The target is a DUF2703 domain-containing protein from the Bacteroidota/Chlorobiota group.

Target sequence: MVRVEVQYFRGCPNSDEMIRQVKEAIKDLDGVEYNEVLIETEELARKYGFRGSPTLLINGKDFEGMPIPPLASLSCRVYIKGLPTIEQIREKISSILENK

Starting binder: GEIIFIKLKEFNFEDESVGVLIIKHKNTFMIKIKNVTKKHIEKILKVIEKQFKKMGFSPEEIKEISKRLRKFLEELFESLEKR

Structure prediction before any mutation:
């Protein structure tokens, strides 16, 4: 079972795009649990170790490999080379499902 | 992939102090802005654009960063009842 989670702040356009890409990446995969977490307060940001909106976690690990920041807060996360693609997401999750 | 902390100094805009914190990891940035108000958005975006220019980012990259940060700040103000 692979846990896939998108953490986001309300109304962020990149959040909508990431959610769409993740859902497409996993739609034909068995053994995936998908969750969306709305981080709308500083308390929630601290609780979840928020890396900025949006963030993709797979089995609790950041897709880009960013560790939990020391000052988690409501924040914007910018992906300079674009969001992870559907294929990149699918490849990572499929690799985990194949037990490697 | 090590975290690189980039901290901008607090900035005074007449009657308010605004803090900016940038944390870089590989191709992503976490950007936090403290004490920003709606009236300061344009000034803050200009400060951040200058900082990214100093860091060697291209005009196209800076435009994209600024665009996304603006949208985040606009939604933050609406969410916090800045009516």
């Amino acid at each position: 079972m692979v846990r896939v989670e998108v953490q986001y702040f309300r109304g962020c356009p990149n959040s909508d795009e990431m959610i769409r890409q993740v859902k497409e990446a996993i739609k034909d995969l068995d053994g995936v649990e998908y969750n969306e977490v709305l981080i709308e307060t500083e308390e929630l940001a601290r609780k979840y170790g928020f890396r900025g909106s949006p963030t993709l976690l797979i089995n609790g690990k950041d897709f880009e490999g960013m560790p939990i920041p020391p000052l988690a807060s409501l924040s914007c996360r910018v992906y300079i080379k674009g969001l992870p693609t559907i294929e990149q997401i699918r490849e990572k999750i499929s690799s985990i499902l194949e037990n490697k | 992939g090590e975290i690189i902390f980039i901290k901008l100094k607090e900035f005074n805009f007449e009657d308010e102090s605004v803090g900016v914190l940038i944390i870089k990891h590989k191709n992503t940035f976490m950007i936090k802005i403290k004490n920003v108000t709606k009236k300061h958005i344009e000034k803050i975006l200009k400060v951040i654009e200058k900082q990214f220019k100093k860091m060697g980012f291209s005009p196209e990259e800076i435009k994209e960063i600024s665009k996304r940060l603006r949208k985040f700040l606009e939604e933050l103000f609406e969410s916090l009842e800045k009516r």

All structures and binding effects here are computed estimates, untested by experiment.

## Binder position 25

Can you say whether His25Gln is predicted to make the binder attach better? No, far less well. The histidine, on the binder's second strand, hydrogen-bonds to the target's Gly65 backbone and rests against Gly65, Met66 and Pro67. Glutamine yields no reliable pose, leaving no contacts to explain why. The starting design remains the incumbent.

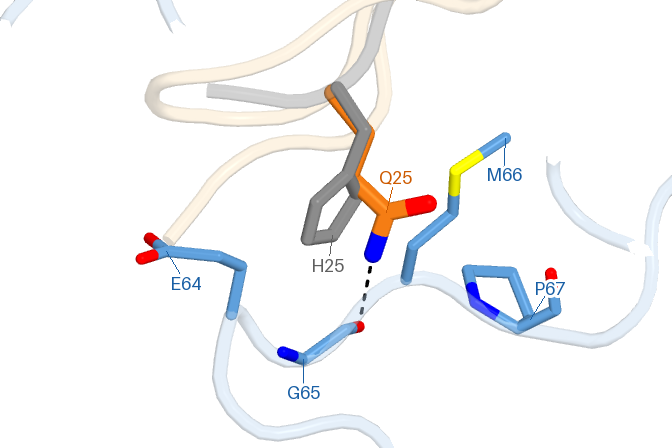
His25Gln beside target Glu64 to Pro67, with the old side chain gray, the new one orange and the target blue. Each close-up shows one of several predicted models, with close polar atoms joined by dashes; only those that persist from model to model count as bonds in the text.

## Binder positions 29 and 79

In which direction do Phe29Leu and Ser79Ile push predicted binding? Upward. On the third strand, leucine preserves the backbone hydrogen bond to target Val78 and the contact with Ile80. On the second helix, isoleucine reaches target Phe9, Arg10 and Glu40, where serine had no steady partner. The added nonpolar surface may help, though neither mutation is tested alone. Both carry forward.

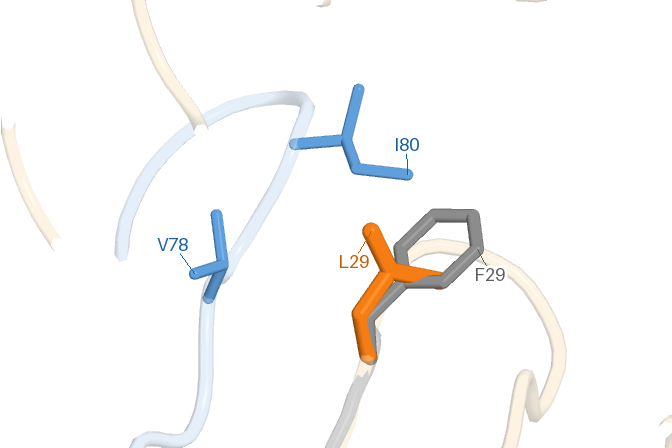
Phe29Leu with target Val78 and Ile80.

## Binder position 25 again

Before ordering His25Lys, should you expect better or worse binding than the incumbent's? Neither; about the same. Lysine loses the hydrogen bond but still lies along target Gly65 and Met66, suggesting that bond is dispensable. His25 stays.

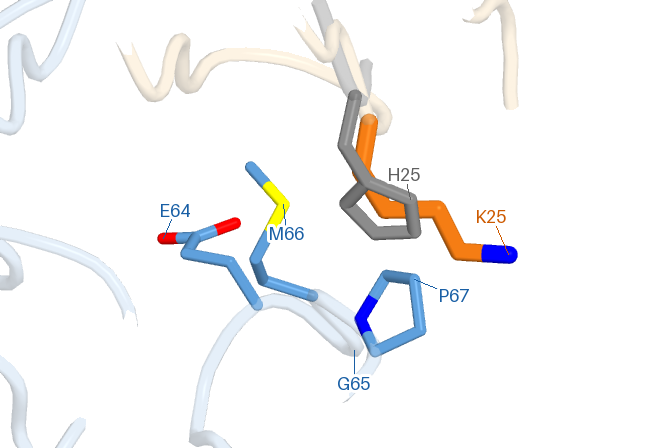
His25Lys with target Glu64 to Pro67.

## Binder position 72

Is Phe72Val predicted to be beneficial, detrimental or neutral? Neutral. The second-helix ring touches target Phe9, Ser75 and Cys76, whereas valine meets Pro13 and Val78. One hydrophobic contact patch seems to substitute for another. Phe72 stays.

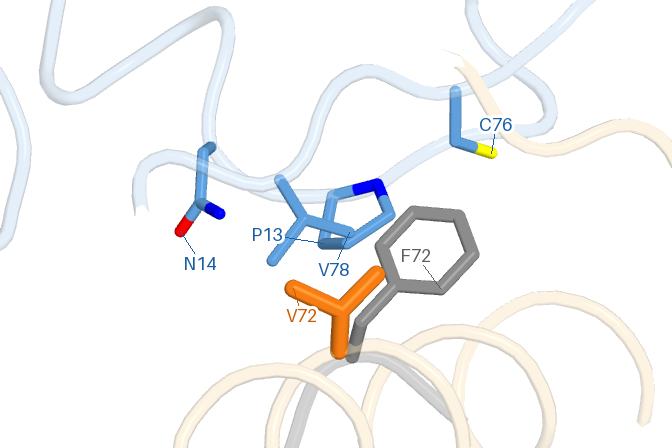
Phe72Val near target Pro13, Asn14, Cys76 and Val78, with the old binder overlaid on the new pose.

## Binder position 31

Does Ile31Val make the modeled binder attach better? No, less well. Both third-strand residues form the same backbone hydrogen bond with target Cys76, so the contacts do not explain the drop. Ile31 stays.

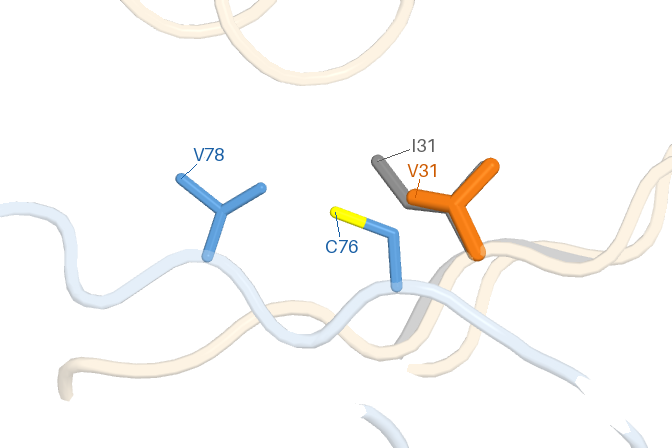
Ile31Val with target Cys76 and Val78.

## Binder position 3

Which way does Ile3Phe move predicted binding? Upward. In the incumbent, this loop isoleucine has no steady contact. Phenylalanine spreads across target Met66, Pro67, Pro69 and Pro70, and aromatic faces sit well against proline rings. That probably accounts for the gain, which comes even as binder His25 loses its hydrogen bond. This mutant becomes the incumbent.

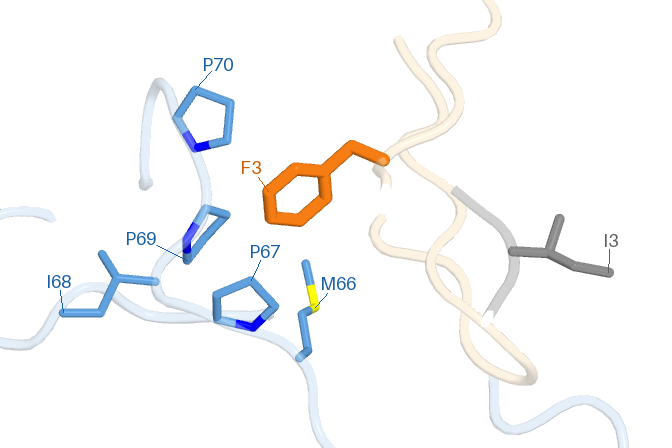
Ile3Phe along target Met66 to Pro70, with the old binder overlaid on the new pose.

## Back to binder position 25

If you ordered His25Tyr, would you expect better or worse binding? About the same. Tyrosine keeps histidine's contacts with target Met66 and Pro67 and restores the hydrogen bond to the Gly65 backbone. Again that bond appears to count for little, and His25 stays.

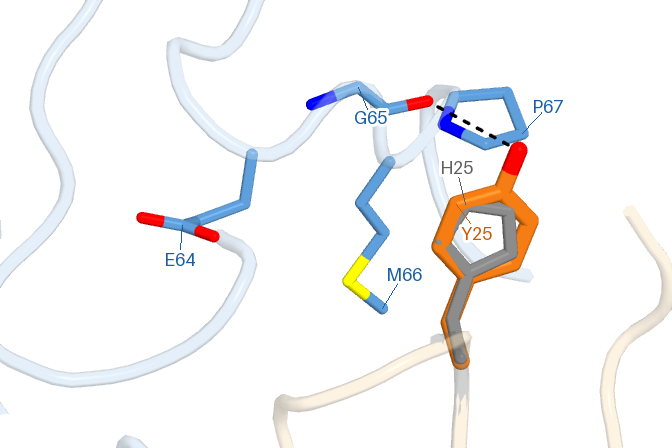
His25Tyr with target Glu64 to Pro67.

## Binder positions 3, 23, 25 and 32

Which label fits the prediction for Phe3Leu, Ile23Thr, His25Ile and Lys32Arg together? Detrimental. Leu3 loses the ring's hold on the target's proline-rich loop. Thr23 touches target Met66, Ile25 trades Pro67 for Gly65, and Arg32 leaves Ser73 for Ser75 and a hydrogen bond to the Leu71 backbone. Losing Phe3 is a plausible but unisolated cause. The incumbent stands.

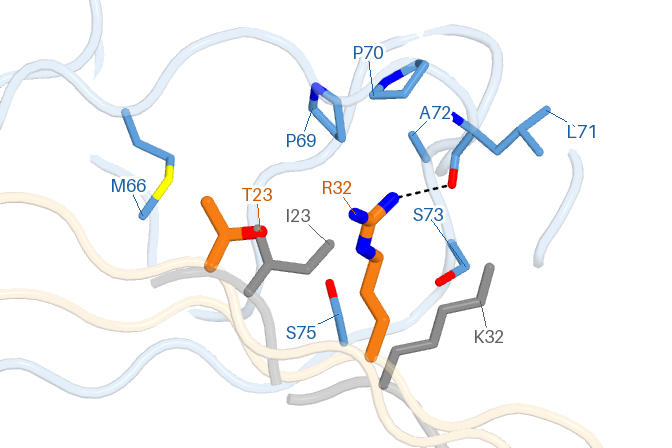
Lys32Arg and Ile23Thr with target Met66, Pro69 to Ser73, and Ser75.

## Binder positions 27, 31, 75 and 78

Do Asn27Phe, Ile31Leu, Glu75Met and Glu78Leu improve predicted attachment? No, they weaken it greatly, and the pose shifts. Phe27 and Leu31 retain their backbone bonds and add contacts with target Ile80 and Val78, respectively. Met75 leaves target Phe9 and Arg10 for Pro13, while Leu78 finds no partner. Binder Thr28 loses its hydrogen bond to target Arg77. Extra hydrophobic side chains evidently guarantee nothing, and none is kept.

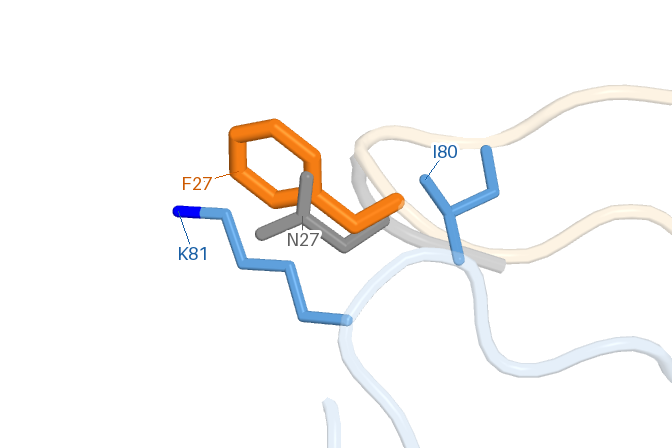
Asn27Phe with target Ile80 and Lys81.

## Binder positions 24, 32, 69 and 75

Where do Lys24Val, Lys32His, Leu69Val and Glu75Phe send predicted binding? Sharply downward. Val24 loses a marginal contact with target Ile80, and Val69 gives up Cys76, only grazing Val78. His32 gains hydrogen bonds to target Ser73 and the Leu74 backbone, while Phe75 abandons Phe9 and Arg10 for Pro13. Replacing Glu75 is shared with the previous mutant, but blame cannot be assigned. The incumbent stands.

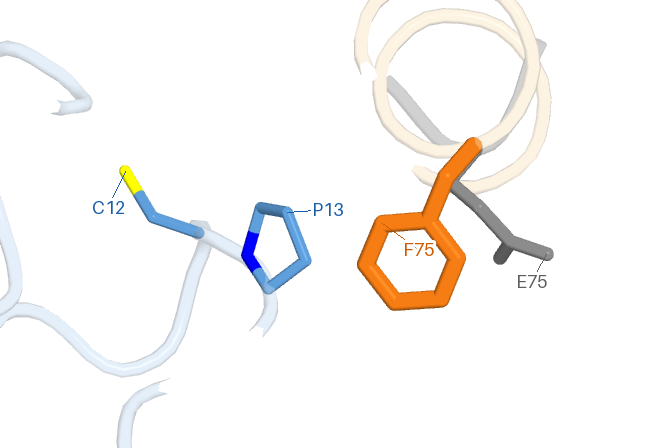
Glu75Phe near target Cys12 and Pro13, with the old binder overlaid on the new pose.

## Binder position 27

Would an order for Asn27Val promise better or worse binding? Far worse, by prediction. The backbone bond to target Ile80 survives, but side-chain contact moves from Lys81 to Ile80. The pose shifts, and binder Phe3 loses target Pro69 and Pro70. Perhaps this loop, just before the third strand, needs a backbone shape that asparagine adopts easily and branched valine resists. Asn27 stays.

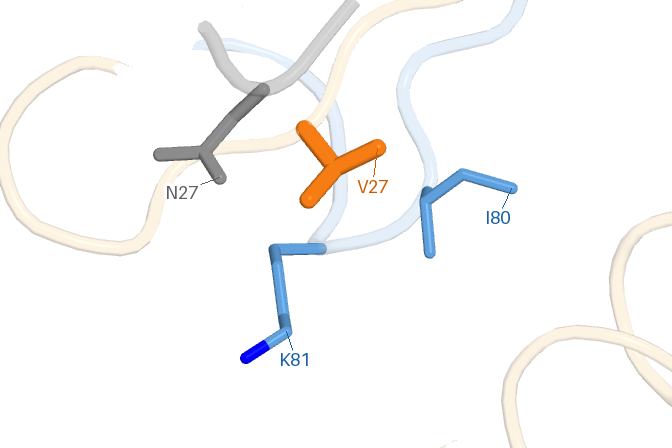
Asn27Val with target Ile80 and Lys81.

## Binder position 76

How would you label the predicted effect of Leu76Tyr? Beneficial. This second-helix side chain moves from target Leu74 to Cys76. Binder Ile31 also settles against that cysteine, and binder Lys32 gains a salt bridge to target Glu42. Although some contacts elsewhere lapse, the larger ring may seat the helix and strand more favorably. Tyr76 carries forward.

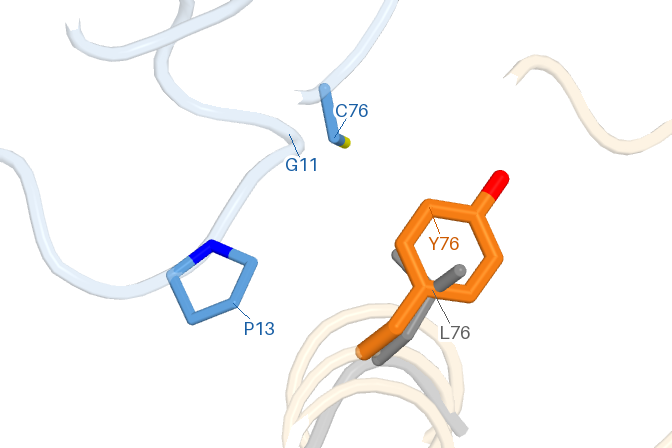
Leu76Tyr near target Gly11, Pro13 and Cys76, with the old binder overlaid on the new pose.

## Binder position 31 again

With Tyr76 in place, does Ile31Val improve modeled attachment? No, it is about as before. Valine loses isoleucine's side-chain contact with target Cys76 but keeps the backbone bond. This mutation hurt earlier, so its cost appears to depend on the surrounding design. Ile31 stays.

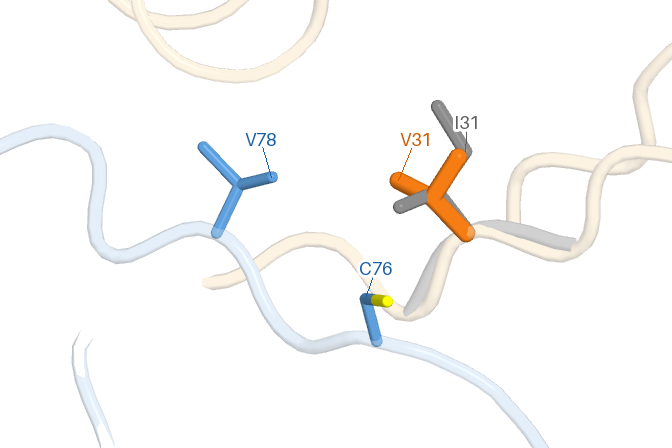
Ile31Val beside target Cys76 and Val78.

## Binder positions 11, 25, 27 and 31

In which direction do Phe11Tyr, His25Tyr, Asn27Gly and Ile31Val push predicted binding? Nowhere; it stays put. Position 11 remains off the interface, Tyr25 bonds to the target's Gly65 backbone, and Val31 behaves as before. Gly27 loses target Lys81 but keeps the backbone bond to Ile80. Glycine's apparent tolerance fits the idea that backbone shape matters here. The incumbent stands.

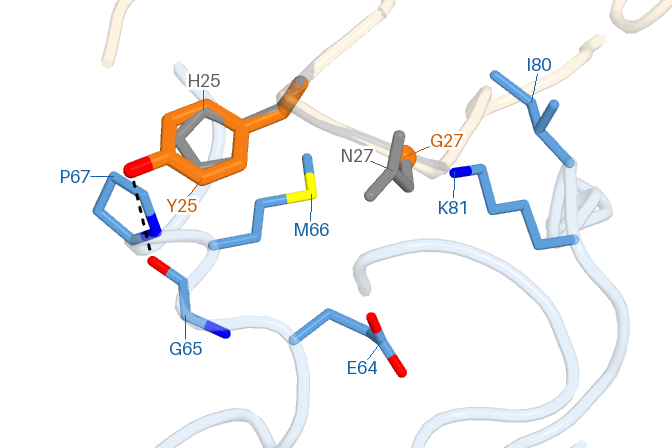
His25Tyr and Asn27Gly with target Glu64 to Pro67, Ile80 and Lys81.

## Binder positions 1, 31, 36 and 47

Suppose you order Gly1Ser, Ile31Val, Val36Ala and Val47Met together: should binding be better or worse? Better, the prediction says. Loop positions 1 and 36 and first-helix position 47 have no steady target contact before or after. Val31 keeps only its backbone bond, and binder Met30 loses target Ala72, Ser73 and Ser75. The contacts do not explain the gain; an effect on the binder's own fold is possible. All four mutations carry forward.

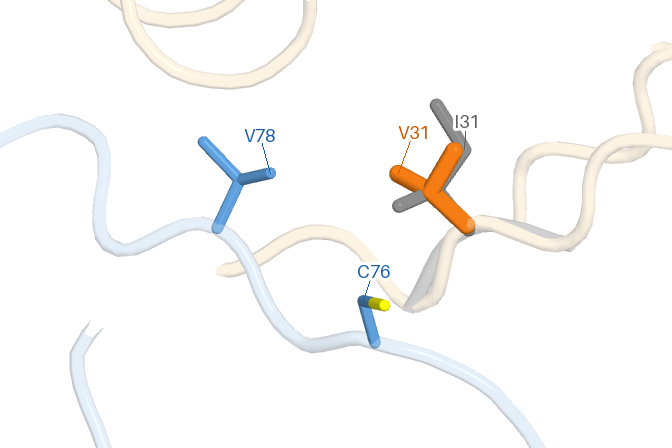
Ile31Val next to target Cys76 and Val78.

## Binder position 28

Is the forecast for Thr28Asn beneficial, detrimental or neutral? Neutral. Third-strand threonine touches target Glu64, Arg77 and Tyr79, hydrogen-bonding to Arg77. Asparagine keeps that bond, adds one to Glu64 and reaches Met66, while binder Lys32 loses its bond to the target's Leu74 backbone. Either small polar residue seems to suit these charged neighbors. Thr28 stays.

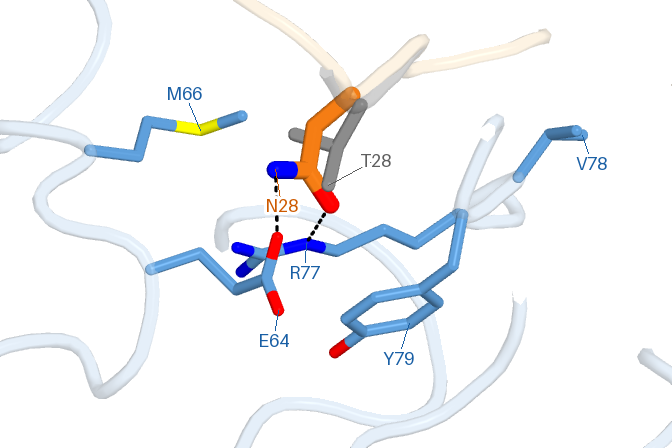
Thr28Asn with target Glu64, Met66, Arg77, Val78 and Tyr79.

## Binder positions 29, 32, 65 and 75

Is the binder expected to attach better after Leu29Val, Lys32Leu, Ile65Leu and Glu75Tyr? No, far less well. Val29 loses side-chain contact with target Val78, and Leu65 moves there from Ile80. Leu32 touches target Leu71 and Ser73 but forfeits the Glu42 salt bridge and Leu74 hydrogen bond. Tyr75 leaves target Pro13 for Phe9 through Gly11 and bonds to Glu40. The pose shifts, pulling binder Phe3 off target Met66, Pro67 and Pro69. These losses probably outweigh the gains, and the incumbent stands.

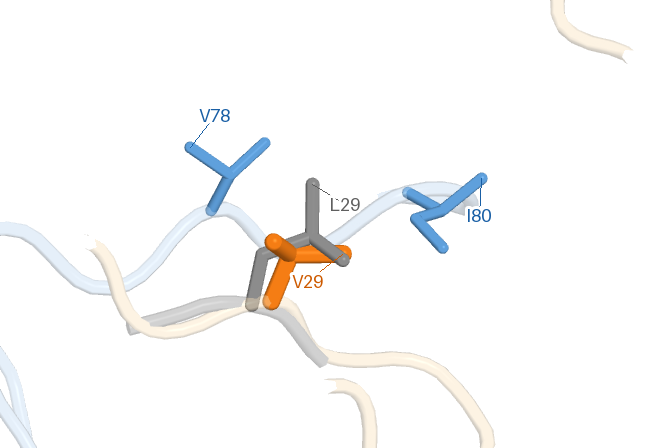
Leu29Val with target Val78 and Ile80.

## Binder positions 29, 30, 72 and 76

Which way do Leu29Glu, Met30Gln, Phe72Ile and Tyr76Thr drive predicted binding? Steeply downward, with no trustworthy pose. In the incumbent, Leu29 covers target Val78 and Ile80, Met30 meets Arg51, Met66 and Pro69, and Phe72 and Tyr76 both touch Cys76. Adding charge and polarity while removing rings likely dismantles this largely hydrophobic center, though the individual effects are unknown. None is kept.

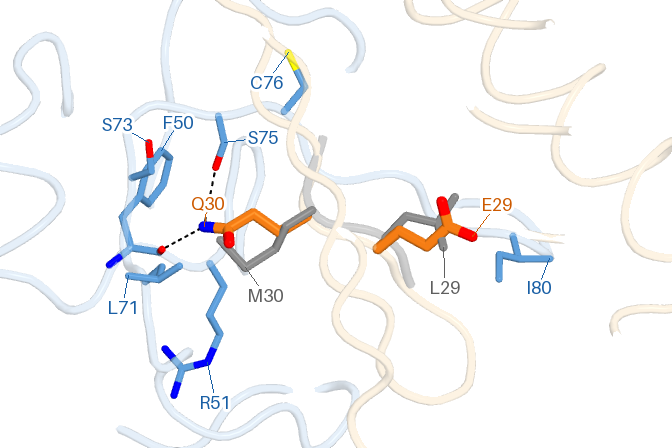
Met30Gln and Leu29Glu with target Phe50, Arg51, Leu71, Ser73, Ser75, Cys76 and Ile80.

## What the target asks of a binder

The best design, predicted to bind far better than the start and with a confidently modeled interface, carries Gly1Ser, Ile3Phe, Phe29Leu, Ile31Val, Val36Ala, Val47Met, Leu76Tyr and Ser79Ile.

Its sequence: SEFIFIKLKEFNFEDESVGVLIIKHKNTLMVKIKNATKKHIEKILKMIEKQFKKMGFSPEEIKEISKRLRKFLEEYFEILEKR

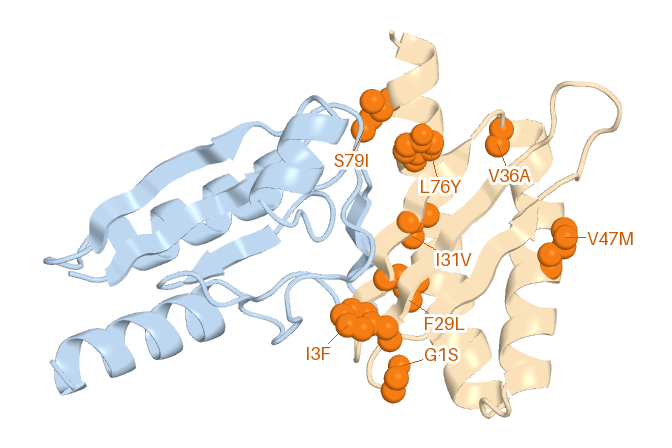
The final complex, with the target pale blue, the binder pale orange and the changed side chains as orange spheres.

The predictions favor backbone pairing of binder residues 27, 29 and 31 with target Ile80, Val78 and Cys76, supported by hydrophobic side chains at binder positions 29 to 31. Binder Thr28, or asparagine, supplies a polar partner for target Arg77, and Lys32 a positive charge for Glu42.

On one flank, the target's proline-rich loop favors an aromatic ring at binder position 3, backed by Phe5. Histidine, lysine or tyrosine serves at 25. On the other flank, the binder's helix places Tyr76 on target Cys76, Ile79 along Gly11 to Pro13, and phenylalanine or valine at 72 against Pro13 and Val78. Binder Glu64, Ile65 and Arg68 gather around target Ile80, with Glu64 also pairing with Lys81.

The models argue against glutamine at binder position 25 and valine at 27, where asparagine or perhaps glycine fits. Less certainly, since these changes came only in groups, they discourage hydrophobic replacements for Glu75, removing the charge at 32, and polar residues at 29 and 30.